Designing a minibinder against a glyoxalase-family protein

The binder covers a surface made of several strands, a short helix containing Y35, a methionine-rich loop from M38 to F46, and an acidic stretch from D69 to E73. This surface belongs to the target, a glyoxalase/fosfomycin resistance/dioxygenase domain-containing protein from Actinomycetes.

Target sequence: MSKNLATYISLPGTTAEAFEHWHEVFGGELEIMRYGDMPAMEGMPFTPDPQSVAHVTLSLPGGELAGGDVMDEKEYPLRDTAYSLLYTLESTQEAESVIRKLVDGGGSVGMPFERAPWGGWYGQVFDRYGVMWAFSVDGEAPQA

The starting minibinder has 66 residues and meets the target mainly through its fourth strand and its helix.

Starting sequence: MIRSYVEDGRLVLEVEDPKGKIRIVISLDDYSTVFVFDYPESPEDLDPYRVLRAFQRALHLAESQR

Structure prediction before any mutation:
Amino acid sequence: MSKNLATYISLPGTTAEAFEHWHEVFGGELEIMRYGDMPAMEGMPFTPDPQSVAHVTLSLPGGELAGGDVMDEKEYPLRDTAYSLLYTLESTQEAESVIRKLVDGGGSVGMPFERAPWGGWYGQVFDRYGVMWAFSVDGEAPQA
Amino acid sequence: MIRSYVEDGRLVLEVEDPKGKIRIVISLDDYSTVFVFDYPESPEDLDPYRVLRAFQRALHLAESQR
């Protein structure tokens, strides 16, 4: 087993909705396993909500998001944290498109997407769940 | 204490809860799962939240084996 680092997001019953939104924005491959779709769970002492998400993955170029629903009354907020997800995209058109989708989906601009002092492009958007997304597009590649 | 390993095409996760121990065995072929609990009293002593979180952790680990 090789080392791997992934983002795992735990949500209070809204995991499917969130991952479907991100799939719509970013594309990729979405796989949702709900408890009602799972094969045999022998020995489980209670019946989980069949619509609740046991495990989800969104596989994107360059990375993966994973998650599942929690039953805990205490919510761990996605909003107002120090964390952000940085996604380096292939073109400014792609970045502008995903930013527009996040904003139209109920998000807001944090930093406008524009040319950065280091020569590339950078912007920051909060989505409808409060996740801080940062998008970068590299500047001109050095000649080989 | 948390321990995991793969054995005979199965992901095994063992979690020591303050009230007892949870063992989860997931077949990597089809994700069929067996739960074994070592708790001193009845199933009502199991916290559903902890069981489901352990299961989700085991599913995540099993997925990473692919």

All structures and binding outcomes here are computed predictions, not measurements. Every mutation is in the binder, and each variant is made from and compared with the running best, initially the starting design.

What happens with D30K, V51I and L52I? Loop residue D30 grazes target P39, while on the helix V51 meets target F46 and L52 nestles among target Y35, F46, P48 and M71. Predicted affinity decreases sharply, and the model cannot place the variant reliably, leaving the cause open.

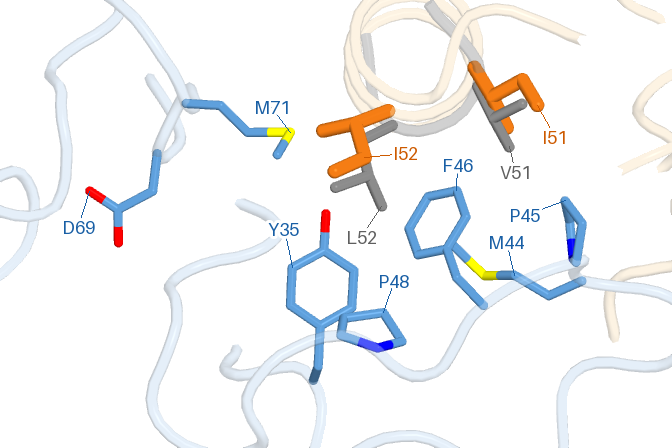
L52I and V51I near target Y35, F46 and M71, with old side chains gray, new ones orange and target residues blue, as in all close-ups. The close-ups each come from a single predicted structure, whose polar contacts are dashed; a bond that most other predictions lack is treated as absent in the text.

How do F35L, L52F and Q65F fare? Strand residue F35 lies against target M41, G43 and M44, L52 sits by target Y35 and F46, and Q65, late in the helix, brushes target M1. Predicted affinity decreases. The binding geometry is uncertain, so contacts offer no explanation.

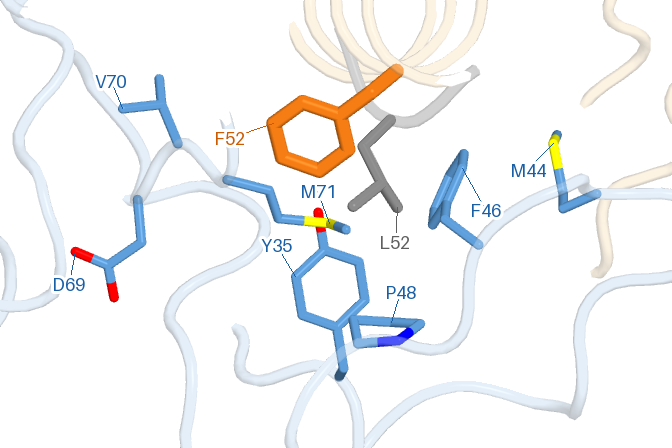
L52F near target Y35, F46 and M71.

What about S32D, F55Y and Q56V? Strand residue S32 touches target P39. On the helix, F55 contacts target Y35, M41 and M44, and Q56 hydrogen-bonds to target Y35 and the backbone of V53 and D69. The decrease in predicted affinity is large, with no dependable pose. Valine's side chain cannot make glutamine's hydrogen bonds, which may contribute.

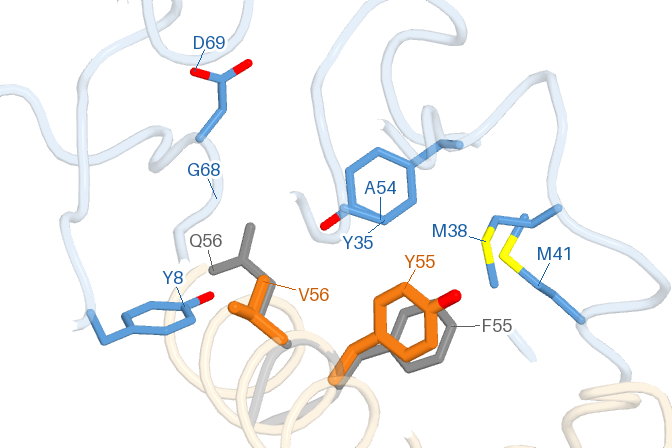
Q56V and F55Y near target Y35, M41 and D69, with the variant laid onto the earlier design's pose.

What follows from T33Y, P48M and R53I? Strand residue T33 forms backbone hydrogen bonds with target A40 and E42. On the helix, P48 touches target F46 and R53 has no regular partner. Predicted affinity decreases steeply, and no trustworthy complex emerges to show why.

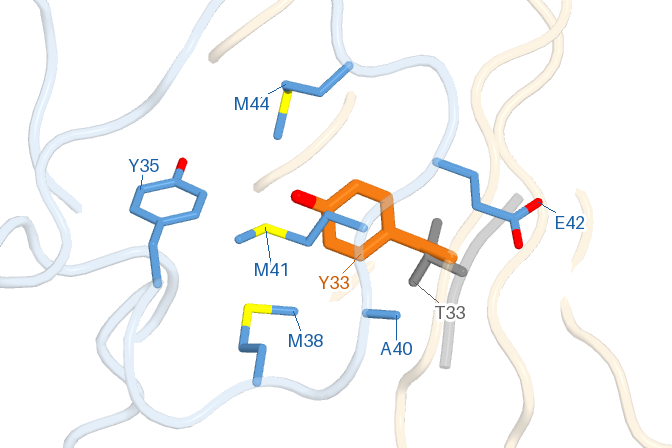
T33Y beside target A40, M41 and E42.

How does the helix respond to F55L and L59R? F55 rests against target Y35, M41 and M44, and L59 against target M38, A54 and H55. Predicted affinity decreases greatly, and the placement is unresolved. Putting a charge into the largely nonpolar surroundings of position 59 could be costly.

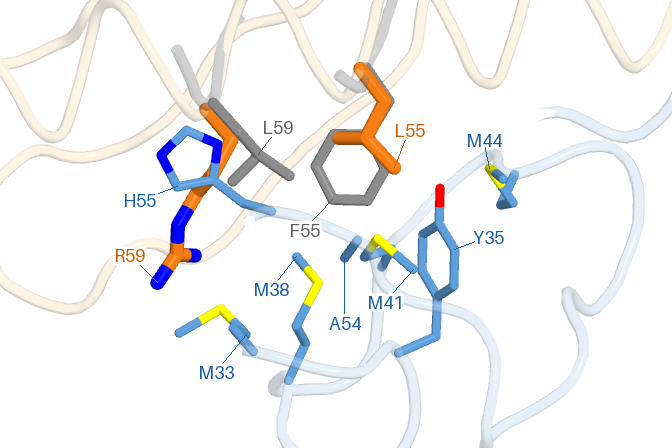
F55L and L59R near target Y35, M38 and H55.

What do V51W and Q65L do? V51 contacts target F46, and Q65 just reaches target M1. Predicted affinity decreases. W51 spreads across target M44, P45 and F46, but binder L46, P48 and L52 lose their contacts with target P45, F46 and Y35, respectively, and L65 has no steady partner. The bulky ring may displace its neighbors.

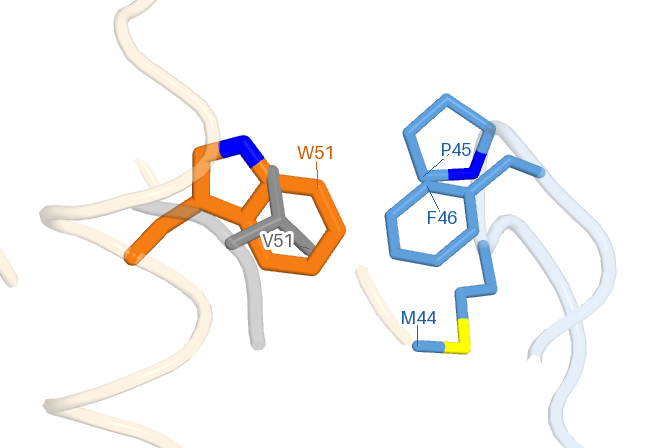
V51W against target M44, P45 and F46.

What comes of F55M, Q56R and Q65V? F55 and Q56 both engage target Y35, through nonpolar contact and a hydrogen bond respectively, while Q65 skims target M1. A large decrease in predicted affinity follows. Without a credible pose, the three effects cannot be separated.

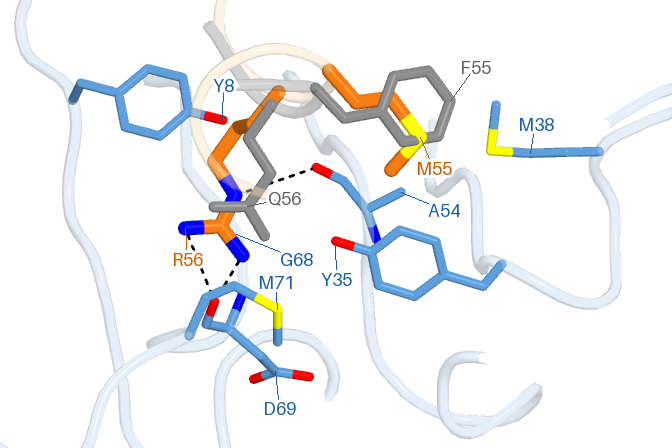
Q56R and F55M near target Y35, M38 and D69.

How do T33A, Y49K and E63V compare? T33 bonds through its backbone to target A40 and E42. On the helix, Y49 touches target V70 and D72, and E63 contacts target H55 and T57 close to the acidic E31 and E64. Predicted affinity increases, making this the running best. A33 keeps the backbone bonds, K49 meets target M71 and D72, and V63 touches target H55. Removing a negative charge and adding a positive one plausibly suits this acidic surface, though neither change is isolated.

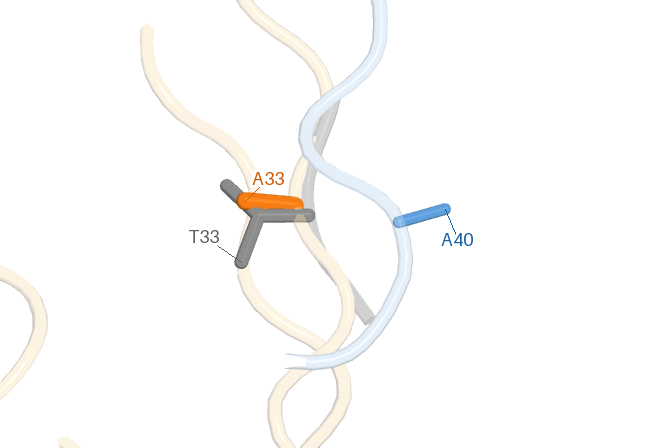
T33A beside target A40.

What happens with A33N, F35L and Q56V? A33 and F35 hydrogen-bond to the backbone of the target's methionine-rich loop, while Q56 bonds to target Y35, V53 and D69. Predicted affinity decreases sharply. N33 loses the bond to target A40, L35 no longer reaches target M41, and V56 makes only glancing contacts. Both strand and helix appear less well anchored.

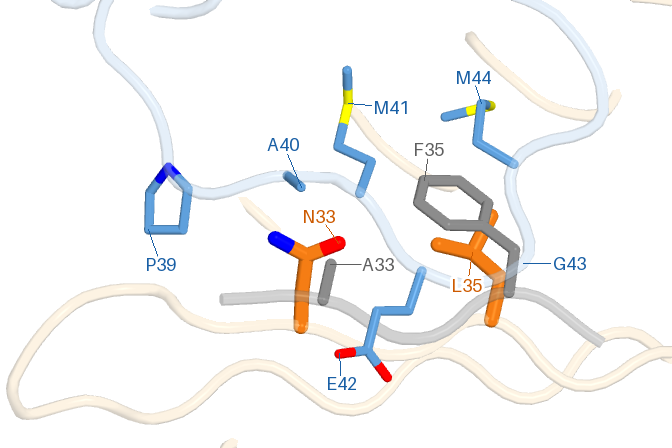
F35L and A33N along target A40 to M44.

What about L52N and F55Y? L52 sits among target Y35, F46, P48 and M71, and F55 touches target Y35 and M41. Predicted affinity increases, and both mutations join the running best. N52 hydrogen-bonds to target Y35 and the backbone of D69 while still touching M71; Y55 keeps phenylalanine's partners. The amide probably satisfies polar groups that leucine could not. F55Y also appeared in an earlier losing variant, which shows how little a combination says about one member.

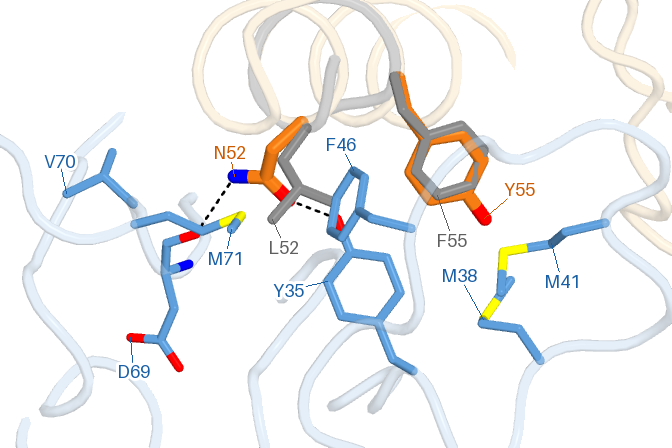
L52N and F55Y near target Y35, M41 and D69.

Where do A33P, V63E and Q65N lead? A33 bonds to the backbone of target A40 and E42, V63 contacts target M33 and H55, and Q65 touches target M1. The result is a large decrease in predicted affinity. P33, lacking a backbone NH, loses both bonds, and E63 again lies near target E31 and E64, while N65 still touches M1. Broken backbone pairing and charge repulsion are both likely costs.

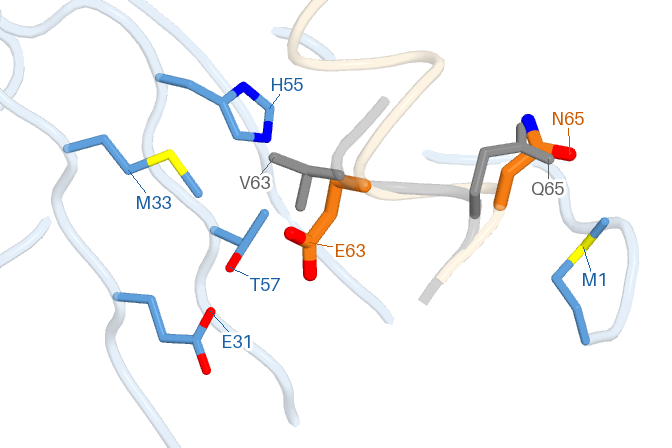
V63E and Q65N near target E31, H55 and M1.

What is the effect of R53L and V63Y? R53 has no consistent target contact, and V63 rests against target M33 and H55. Predicted affinity decreases greatly. L53 grazes target V70 and Y63 keeps valine's partners, but binder S32 leaves target P39 and binder H60 loses a hydrogen bond to target H55. Crowding by tyrosine or the lost positive charge may matter, though the contacts do not settle it.

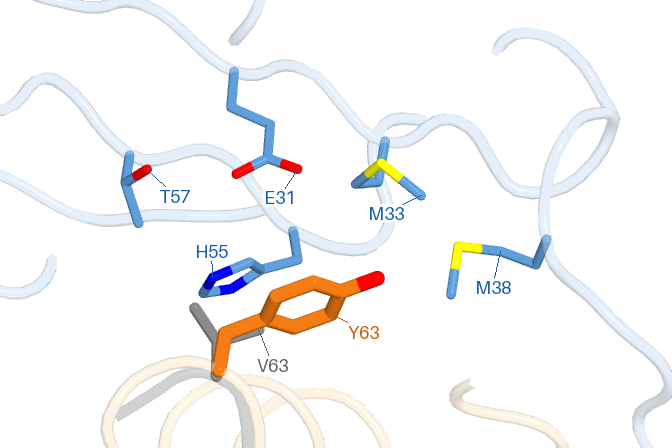
V63Y near target M33 and H55.

How do V6L, R53K and Y55V fare? V6, on the first strand, touches target M1, R53 lacks a steady partner, and Y55 lies against target Y35 and M41. There is a steep decrease in predicted affinity. L6 only brushes target M1, K53 stays unpaired, and V55 trades target M41 for M44, while binder Q56 loses its bond to target Y35. A ring at 55 may help support that polar network.

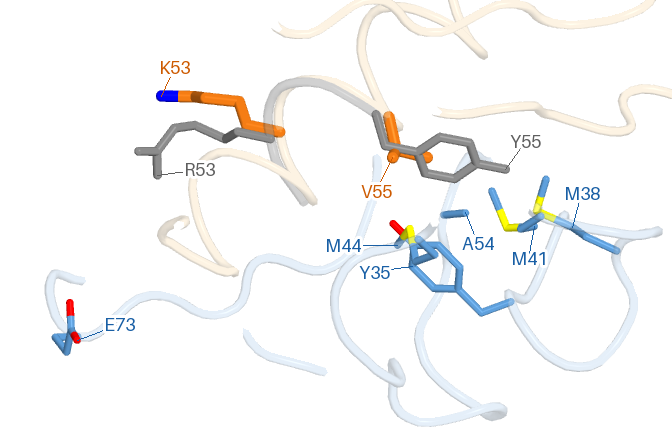
Y55V and R53K, with target Y35, M41, M44 and E73.

What do F37I, K49R and H60Y bring? Strand residue F37 touches target P45, and K49 meets target M71 and D72. Helix residue H60 contacts target Y8 and hydrogen-bonds to target H55. Predicted affinity increases, and the running best takes all three. R49 forms a salt bridge with target E73, Y60 lies against target Y8 and A66, and I37 has no lasting contact. The salt bridge and larger ring may outweigh the lost interactions.

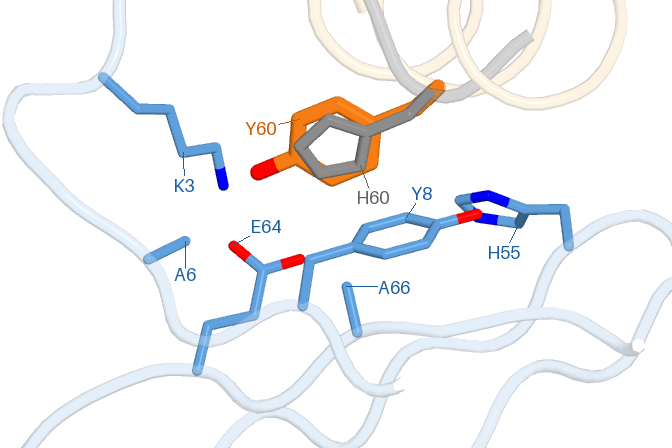
H60Y near target Y8, H55 and A66.

What happens with R49K, S64R and Q65N? R49 pairs with target E73; near the helix end, S64 grazes target M1 and Q65 has no regular partner. Predicted affinity is essentially unchanged, so the running best stays. K49 loses the salt bridge, while R64 hydrogen-bonds to target N4 and N65 touches target M1. Either these changes offset one another or the bridge matters little.

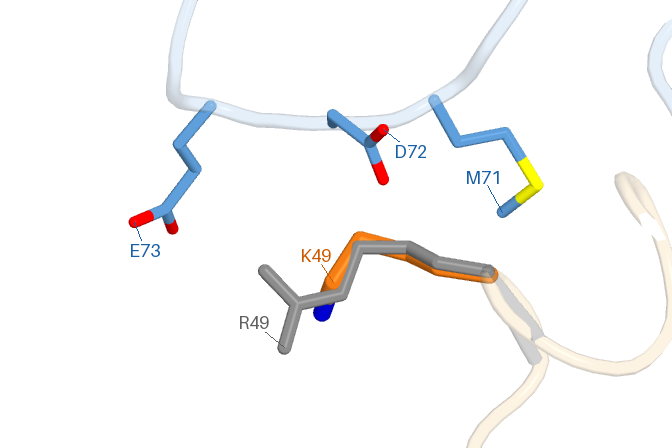
R49K beside target M71, D72 and E73.

How about F35W, R53K and Q56V? F35 contacts target M41, G43 and M44, R53 now forms a salt bridge with target D72, and Q56 bonds to target Y35 and D69. Predicted affinity decreases sharply. W35 exchanges target M41 for P45 and F46, and K53 keeps the bridge. V56 loses both hydrogen bonds, and binder N52 also lets go of target D69. Every variant replacing Q56 has fared much worse, suggesting its amide matters, although it is never changed alone.

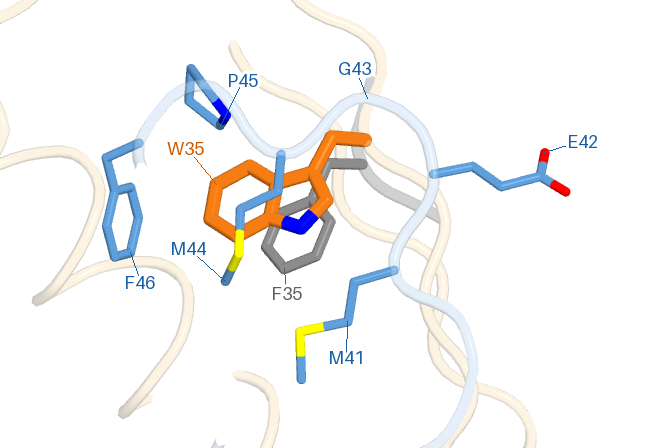
F35W beside target M41 to F46.

What results from Y31Q, A33F and R49Y? Strand residue Y31 skims target M33, M38 and P39, A33 bonds to the backbone of target A40 and E42, and R49 pairs with target E73. Predicted affinity shows a large decrease. Q31 has no steady contact, Y49 loses the salt bridge, and both F33 and binder F35 lose their backbone bonds. A large side chain at 33 may push the strand away from the target loop.

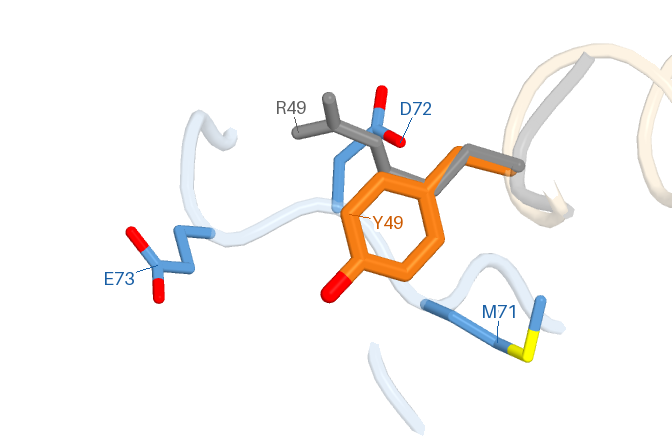
R49Y beside target M71, D72 and E73.

The overall best design carries T33A, F37I, Y49R, L52N, F55Y, H60Y and E63V. Its modeled interface is confident, and its predicted affinity is far higher than the starting design's.

Final sequence: MIRSYVEDGRLVLEVEDPKGKIRIVISLDDYSAVFVIDYPESPEDLDPRRVNRAYQRALYLAVSQR

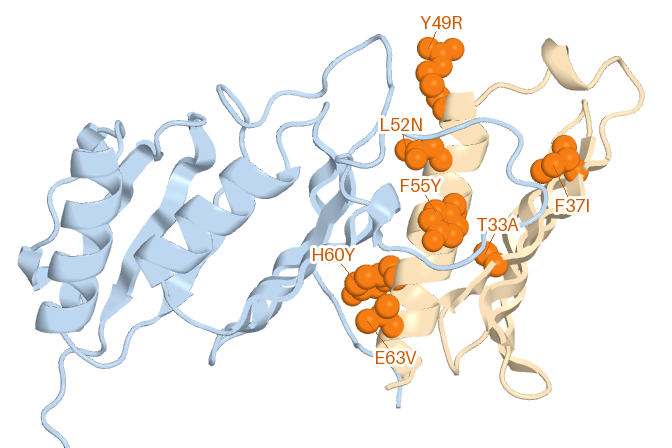
The final complex, with the target pale blue, the binder pale orange and side chains that differ from the start as orange spheres.

The predictions favor a binder strand that pairs with the backbone of target A40 and E42, with a small residue such as alanine at 33 and phenylalanine at 35 against target M41 and M44. On the helix, they favor the amides N52 and Q56 bonding to target Y35 and the backbone of D69, with an aromatic ring at 55 alongside. Modest nonpolar side chains suit 51, by target F46, and 59 and 63, by target H55, while tyrosine at 60 covers target Y8 and A66. Positive charges at 49, 53 and 66 complement target E73, D72 and E31.

Since the mutations come in groups, the cautions are inferences too. The predictions favor avoiding proline or bulky residues at binder position 33, tryptophan at 51, small side chains at 55, replacement of Q56, arginine at 59, and glutamate or tyrosine at 63.